The target is a YCII-related domain-containing protein from Actinomycetes.

Target sequence: MKYLVMIQGTQASYDAMEGRPSPGNPVWSEADLAAMFAHMGAINDDLAETGELVDGNGLAAPAQSRTVLAGPDGKPVITDGPYGETKEVLAGYWVVDCASLERVTEIAARVVACPEPEGSTPSPVVIRPIDSGPEA

Starting nanobody, numbered sequentially along the chain: EVQLVESGGGLVQPGGSLTLSCAASGFTFSSYLMAWYRQAPGKKRELVAGVLSGGGTFYMDSVKGRFTISRDNAKNSVYLQMNSLRAEDTAVYYCAASNGWIMARAYWGQGTLVTVSS

Structure prediction before any mutation:
Amino acid sequence: MKYLVMIQGTQASYDAMEGRPSPGNPVWSEADLAAMFAHMGAINDDLAETGELVDGNGLAAPAQSRTVLAGPDGKPVITDGPYGETKEVLAGYWVVDCASLERVTEIAARVVACPEPEGSTPSPVVIRPIDSGPEA
Amino acid sequence: EVQLVESGGGLVQPGGSLTLSCAASGFTFSSYLMAWYRQAPGKKRELVAGVLSGGGTFYMDSVKGRFTISRDNAKNSVYLQMNSLRAEDTAVYYCAASNGWIMARAYWGQGTLVTVSS
């Protein structure tokens, strides 16, 4: 069964990784970045080896996003940049094909254990089953 | 048609230096994270160093202070300057490119062999 494994982030957390800290978002040192990339790489290698990895990406910062809403007279309303207040948005994801939710929970536990700078505000890793439709 | 072509590998003595190059084509180079990985005989491929699209660099502890990663966006190239080489640095070195920081779907080169031996 396929599952979406999601990491949340904010514009502030992206800024911190680029050297612009804020409260709850300390700067990422070179060692912090190396630890994070090594950790993510090990997860990806293991999932590829077991055949569970379907897809995965880190997303660009919310400042680079575009929002499209339904507008009057069938014309869309388009807004560029981060939306609303500083809220958590999808920062990255995996699509995994696993035998059970228990297995996906093990994977998510590894993802949440990713090293972060001291003083970082933790964000949960969210698992959502991918619905195969009513005829599944 | 993404291509990554590594070069600059060879035989060097311990304490020696070597510069690896990676020429890239088939994508917008300046928007990609570039990294070097290595695989020693009988071991899994491991991260060595990376450079973000914005220019930030990072290194594994085993190479920090000895290796320097850099990129030249005008030449679509990434480099690894390796100094103070040790026998344990012997590996096939791979260039990698990803537009996502999770790197689950990275592009890989064919590798270049570095041998550190007396």
């Amino acid at each position: 069964m396929k599952y979406l494994v999601m990491i949340q982030g904010t514009q502030a957390s992206y800024d911190a990784m680029e050297g612009r800290p804020s409260p709850g978002n300390p700067v990422w040192s070179e060692a912090d970045l190396a630890a994070m990339f090594a950790h993510m790489g090990a997860i990806n290698d293991d999932l590829a080896e077991t055949g569970e990895l379907v897809d995965g990406n880190g997303l660009a910062a919310p400042a680079q996003s575009r929002t499209v809403l339904a507008g009057p007279d069938g014309k869309p309303v388009i807004t560029d940049g981060p939306y609303g207040e500083t809220k958590e948005v999808l920062a990255g994801y995996w699509v995994v094909d696993c035998a059970s939710l228990e297995r996906v929970t093990e994977i998510a536990a590894r993802v949440v254990a990713c090293p972060e700078p001291e003083g970082s505000t933790p964000s949960p890793v969210v698992i959502r089953p991918i619905d195969s439709g009513p005829e599944a | 048609e993404v291509q990554l072509v590594e070069s600059g590998g060879g035989l060097v003595q311990p304490g020696g230096s070597l510069t690896l190059s990676c020429a890239a084509s088939g994508f917008t180079f300046s928007s990609y994270l570039m990294a070097w990985y290595r695989q020693a005989p009988g071991k899994k491929r491991e991260l060595v160093a990376g450079v973000l699209s914005g220019g930030g660099t990072f290194y594994m502890d085993s190479v920090k202070g000895r290796f320097t990663i850099s990129r030249d966006n005008a030449k679509n190239s990434v480099y690894l300057q390796m100094n103070s080489l040790r026998a344990e640095d012997t590996a096939v070195y791979y260039c990698a490119a990803s537009n996502g920081w999770i790197m689950a779907r990275a592009y890989w080169g064919q590798g270049t062999l570095v041998t550190v031996s007396s």

All structures here are computed, so every effect on binding is a prediction rather than a measurement.

Round 1 tries I102L+M103L in CDR3. Ile102 sits against the target's strand residues Asn57, Gly58, Gly92, Tyr93 and Trp94, and Met103 against its helix residue Phe37. Modelled in complex with the target, the variant is seemingly no different as a binder, and the starting design stays. The leucines cover much the same surface, and Leu103 adds a backbone hydrogen bond to target Asn44. Hydrophobic side chains of similar size appear to serve equally well here.

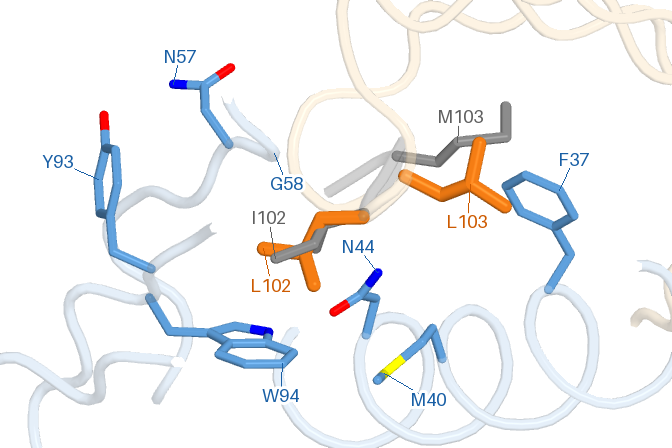
I102L+M103L near target Phe37, Asn44 and Trp94, with old side chains gray, new ones orange and target residues blue. These views use one predicted model apiece and draw its polar contacts as dashes; the discussion ignores those that don't recur across predictions.

Round 2 is F58D+R105F. Phe58 in CDR2 rests on target Glu30, Leu33, Ala34 and Phe37, while Arg105 in CDR3 forms a salt bridge with target Asp55. The variant's predicted affinity comes out far behind that of the start, and it is dropped. It cannot be placed reliably on the target. Plausibly, aspartate suits a largely hydrophobic patch beside a glutamate poorly, and phenylalanine cannot pair with an acid.

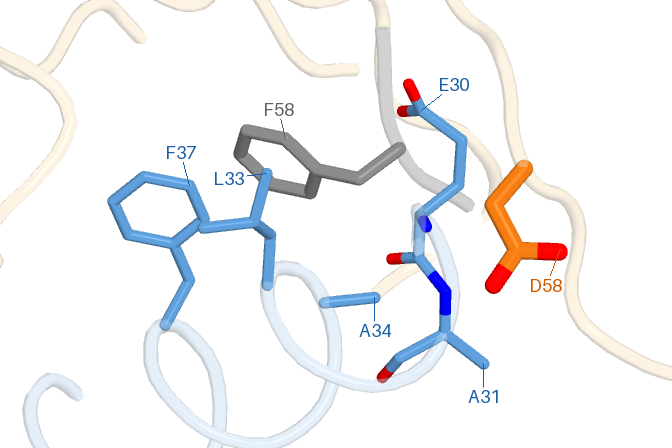
F58D beside target Glu30, Leu33, Ala34 and Phe37.

Round 3, L33V+R105T, changes the same arginine along with CDR1's Leu33, which touches target Phe37. The pair is predicted to render the binder neither more nor less potent, and is not kept. Val33 still reaches that ring, while Thr105 has no lasting partner. The salt bridge therefore looks dispensable.

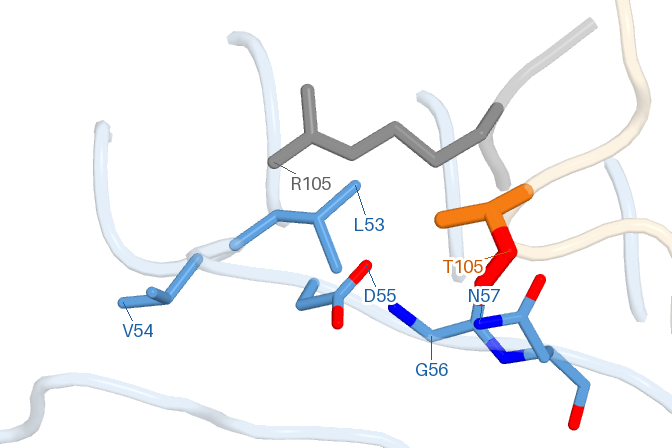
R105T beside target Asp55, Gly56 and Asn57.

Round 4 tests L52F+W101L. Leu52 in CDR2 leans on target Phe37, and Trp101 in CDR3 lies among target Ile7, Met36, Phe37, Met40, Gly58 and Ala91. Swapping these in is expected to leave a weaker binder, so the start stands. The modelled complex is too uncertain to show new contacts or tell which mutation is responsible.

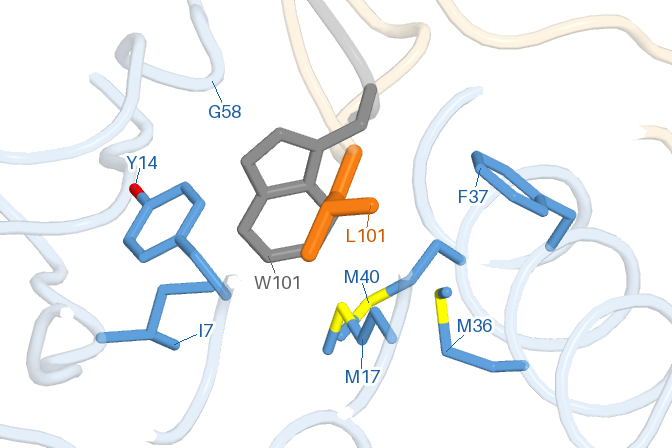
W101L among target Ile7, Met36, Phe37 and Met40.

Round 5, N99L+W101I, replaces that tryptophan together with Asn99, which only grazes target Asn57 and Gly58. The modelled variant is seemingly a stronger binder and becomes the best design so far. Leu99 meets the target's loop residue Leu59, and Ile101 nestles against target Ile7, Met17, Met36 and Phe37. This hydrophobic site apparently needs no large ring, though the gain could come from either mutation.

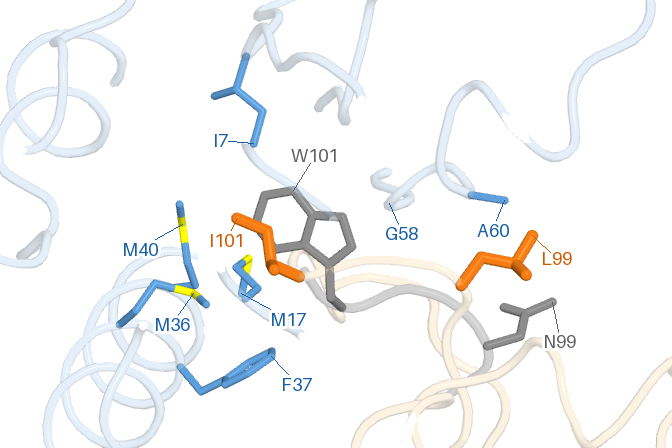
N99L+W101I with target Ile7, Met17, Met36, Phe37 and Gly58.

Round 6 makes S53H+G54D in CDR2. In the current design, Ser53 and the backbone of Gly54 both hydrogen-bond to target Glu18. Set against the best design so far, the computed affinity falls far behind, and both mutations are discarded. The new residues touch the glutamate without those bonds, and Asp54 brings a negative charge close to it. Repulsion and lost hydrogen bonding probably both contribute.

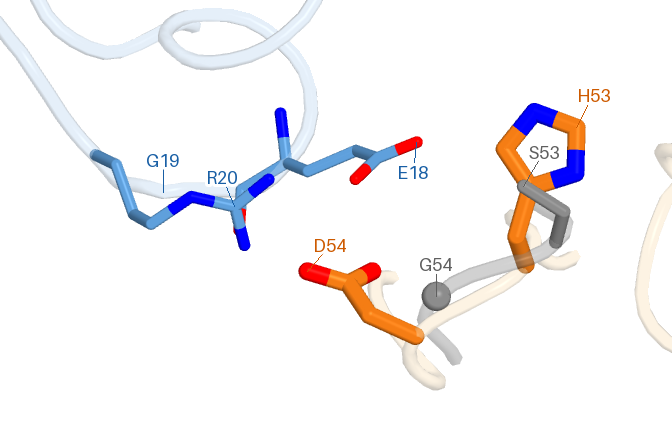
S53H+G54D beside target Glu18, Gly19 and Arg20.

Round 7 combines S31I+G54L+I102L. Ser31 in CDR1 hydrogen-bonds to target Gln64, Gly54 to target Glu18, and Ile102 lies on the strands with a backbone bond to target Gly58. The mutations render the binder less potent in the prediction and are set aside. Ile31 trades its bond for packing, Leu54 keeps its bond, and Leu102 stays on the strands without one. Binder Leu47 and Leu52 also lose target Phe37, suggesting a shifted fit that cannot be traced to one mutation.

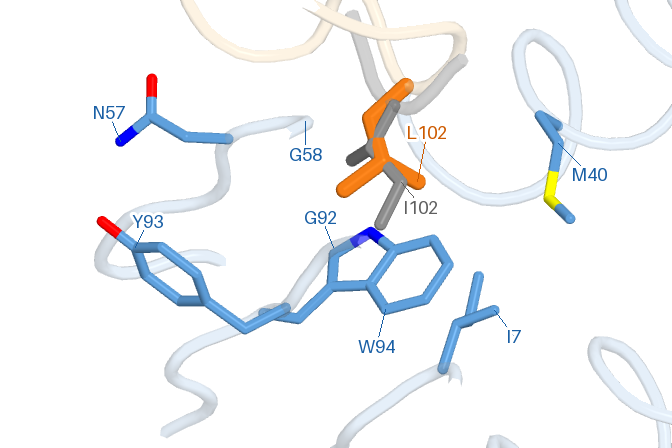
I102L among target Asn57, Gly58, Tyr93 and Trp94.

Round 8, S53G+I101V, shortens Ser53, a partner of target Glu18, and Ile101 in the hydrophobic site. Swapping them in is predicted to leave an about equally good binder, so neither is adopted. Gly53 hardly reaches the glutamate, and Val101 loses target Ile7 but holds Met17, Met36 and Phe37. Neither the serine hydroxyl nor isoleucine's extra carbon seems essential.

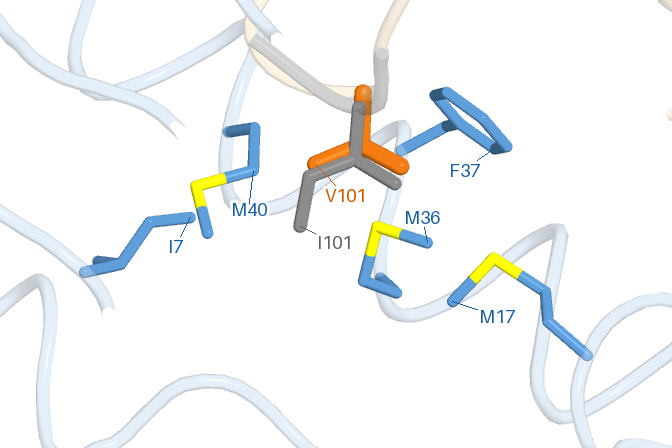
I101V among target Ile7, Met17, Met36 and Phe37.

Round 9 is I102L+M103L+A104V. Ile102 lies on the target's strands, Met103 on its Phe37, and Ala104 against its Asn44, Leu53 and Gly56. In the modelled complex this variant seems a stronger binder, and all three mutations carry forward. Each new side chain keeps essentially the same neighbours. Valine may fill its space better than alanine, since the leucine pair made little difference in round 1, but that was on a different background.

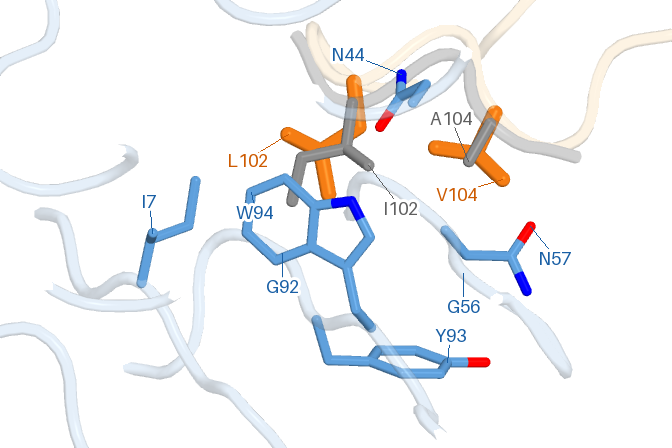
I102L+A104V with target Asn44, Gly56, Tyr93 and Trp94.

Round 10 tries G56A+R105N. The binder's Gly56 has no stable contact, while Arg105 pairs with target Asp55 and touches target Asn57. The predicted affinity comes out ahead, making this the best design so far. Ala56 only brushes target Met17, Glu18 and Leu33. Asn105 hydrogen-bonds to target Asp55 and the backbone of target Gly56. A short amide may match this strand better than a long, flexible arginine, although the alanine could also help.

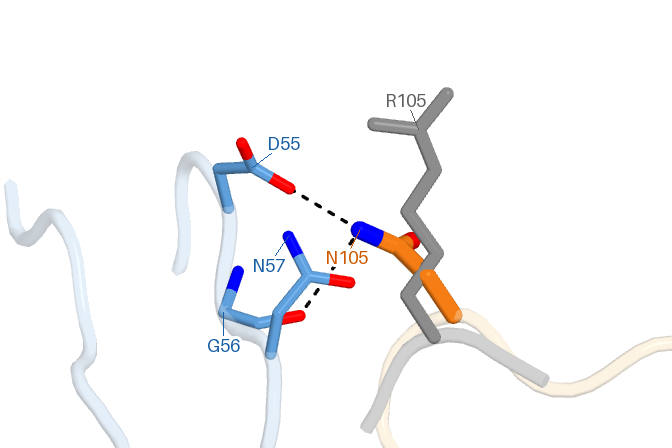
R105N beside target Asp55, Gly56 and Asn57.

Round 11 tests T57G+G100A. Thr57 hydrogen-bonds to target Glu30, and Gly100 skims target Gly58 and Leu59. The pair is computed to render the binder far less potent and is rejected. Gly57 loses the bond, Ala100 presses on target Gly58, and binder Val104 parts from target Asn44. The cost may lie in the missing bond, in crowding at position 100, or in both.

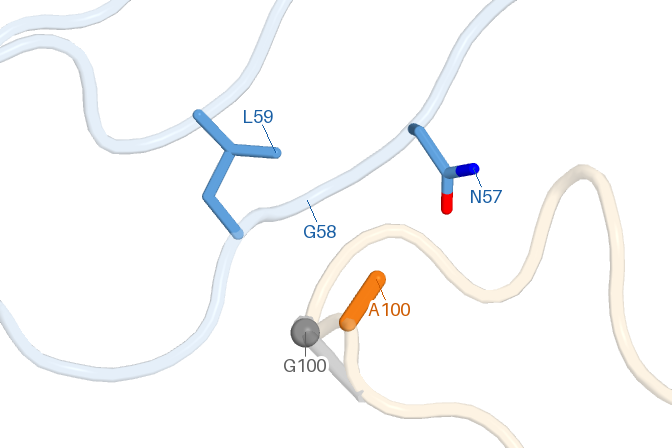
G100A beside target Asn57, Gly58 and Leu59.

Round 12 makes S31I+S53P. Ser31 now scarcely reaches target Gln64, and Ser53 bonds to target Glu18 through side chain and backbone. Swapping these in is expected to leave a stronger binder, and both are kept. Ile31 settles against target Gln64 and binder Leu99 regains target Leu59, while Pro53 gives up the serine's bonds. Added packing, or a CDR2 loop stiffened by proline, may outweigh that loss.

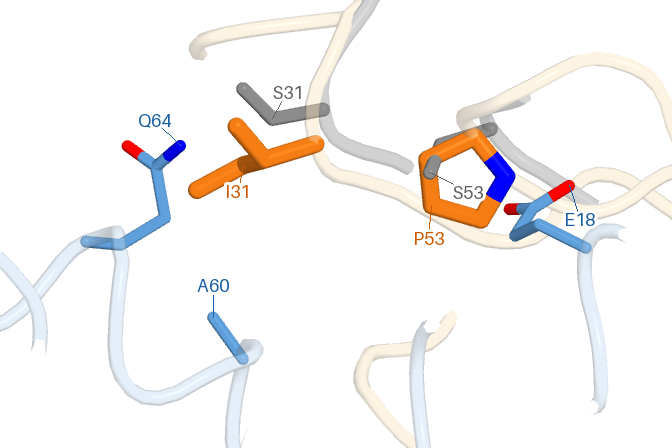
S31I+S53P with target Glu18, Ala60 and Gln64.

Round 13 combines G54P+L99K+N105S. The Gly54 backbone bonds to target Glu18, Leu99 contacts target Leu59, and Asn105 bonds to target Asp55, Gly56 and Asn57. Modelled with the target, the variant is seemingly a much weaker binder and goes no further. Pro54, lacking an amide hydrogen, merely touches the glutamate. Lys99 only grazes target Gly58, and Ser105 finds no consistent partner. Any of these losses could matter.

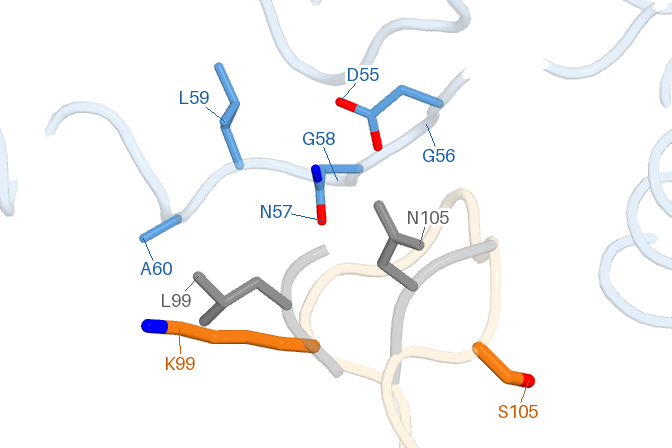
L99K+N105S along target Asp55 to Ala60.

Round 14 is G100M+L102F. Gly100 lies lightly by target Gly58 and Leu59, and Leu102 sits on target Asn57, Gly92, Tyr93 and Trp94. The predicted affinity comes out far behind the best design so far, which stays. Met100 reaches target Tyr14, Met17 and Gly58, but Phe102 leaves the strands for target Met40, and binder Leu103 loses target Phe37. The added bulk likely unseats CDR3.

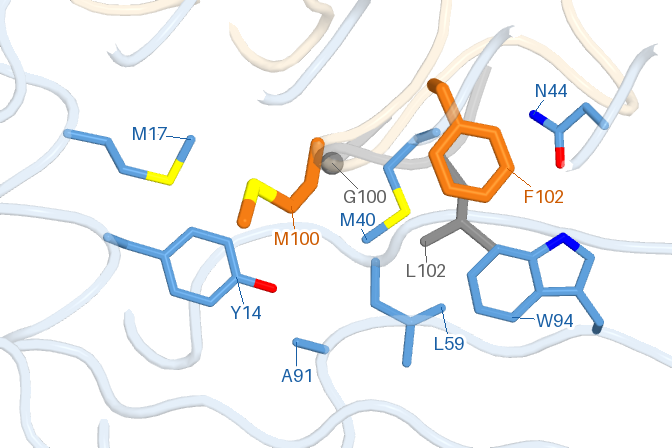
G100M+L102F among target Tyr14, Met17, Met40 and Trp94.

Round 15 tries I31G+F58M. Ile31 contacts target Gln64, and Phe58 covers target Leu33, Ala34 and Phe37. The mutations are predicted to render the binder far less potent and are not retained. Gly31 all but loses its contact, Met58 keeps the same partners, and binder Leu99 and Ile101 lose target Leu59 and Ile7 respectively. Reduced packing is a likely cause, and methionine may also cover the helix less well than a ring.

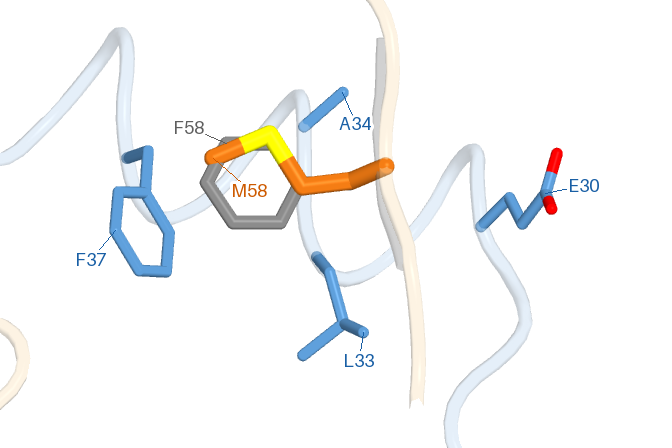
F58M beside target Glu30, Leu33, Ala34 and Phe37.

The best design overall comes from round 12 and carries S31I+S53P+G56A+N99L+W101I+I102L+M103L+A104V+R105N. It is predicted to bind far better than the start, with a confidently modelled interface.

Final sequence: EVQLVESGGGLVQPGGSLTLSCAASGFTFSIYLMAWYRQAPGKKRELVAGVLPGGATFYMDSVKGRFTISRDNAKNSVYLQMNSLRAEDTAVYYCAASLGILLVNAYWGQGTLVTVSS

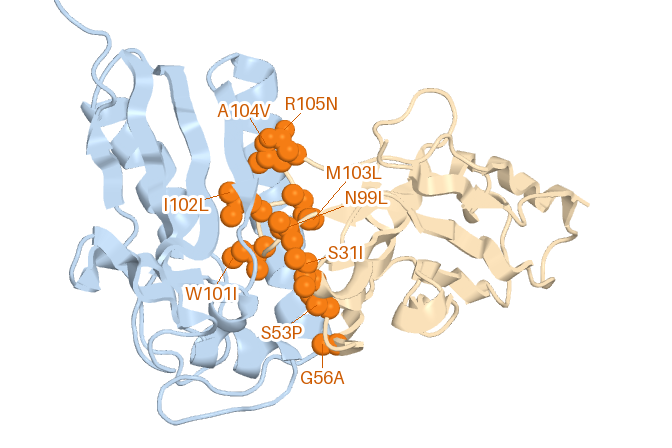
The whole final complex, with the target pale blue, the binder pale orange and side chains that differ from the start as orange spheres.

Against this target, the predictions favor a CDR3 of medium-sized aliphatic side chains. Leu99 meets target Leu59, and Ile101 fills the site formed by target Ile7, Met17, Met36 and Phe37. Leu102 lies on the strands around target Trp94, Leu103 on target Phe37, and Val104 by target Asn44 and Leu53. At the end of this stretch, Asn105 hydrogen-bonds along target Asp55 to Asn57 without needing a charge.

Elsewhere they favor hydrophobic cover for target Phe37 from binder Leu33, Leu52 and Phe58, and for target Gln64 from Ile31. CDR2 supplies hydrogen bonds, from the backbone of positions 54 to 56 to target Glu18 and from Thr57 to target Glu30, and it accepts proline at 53.

The predictions argue against placing acids near those glutamates, replacing binder Gly54, Phe58 or Gly100, putting an aromatic ring at 102 or a lysine at 99, and cutting positions 31 or 57 back to glycine. Each of these cautions is inferred from mutations made in combination.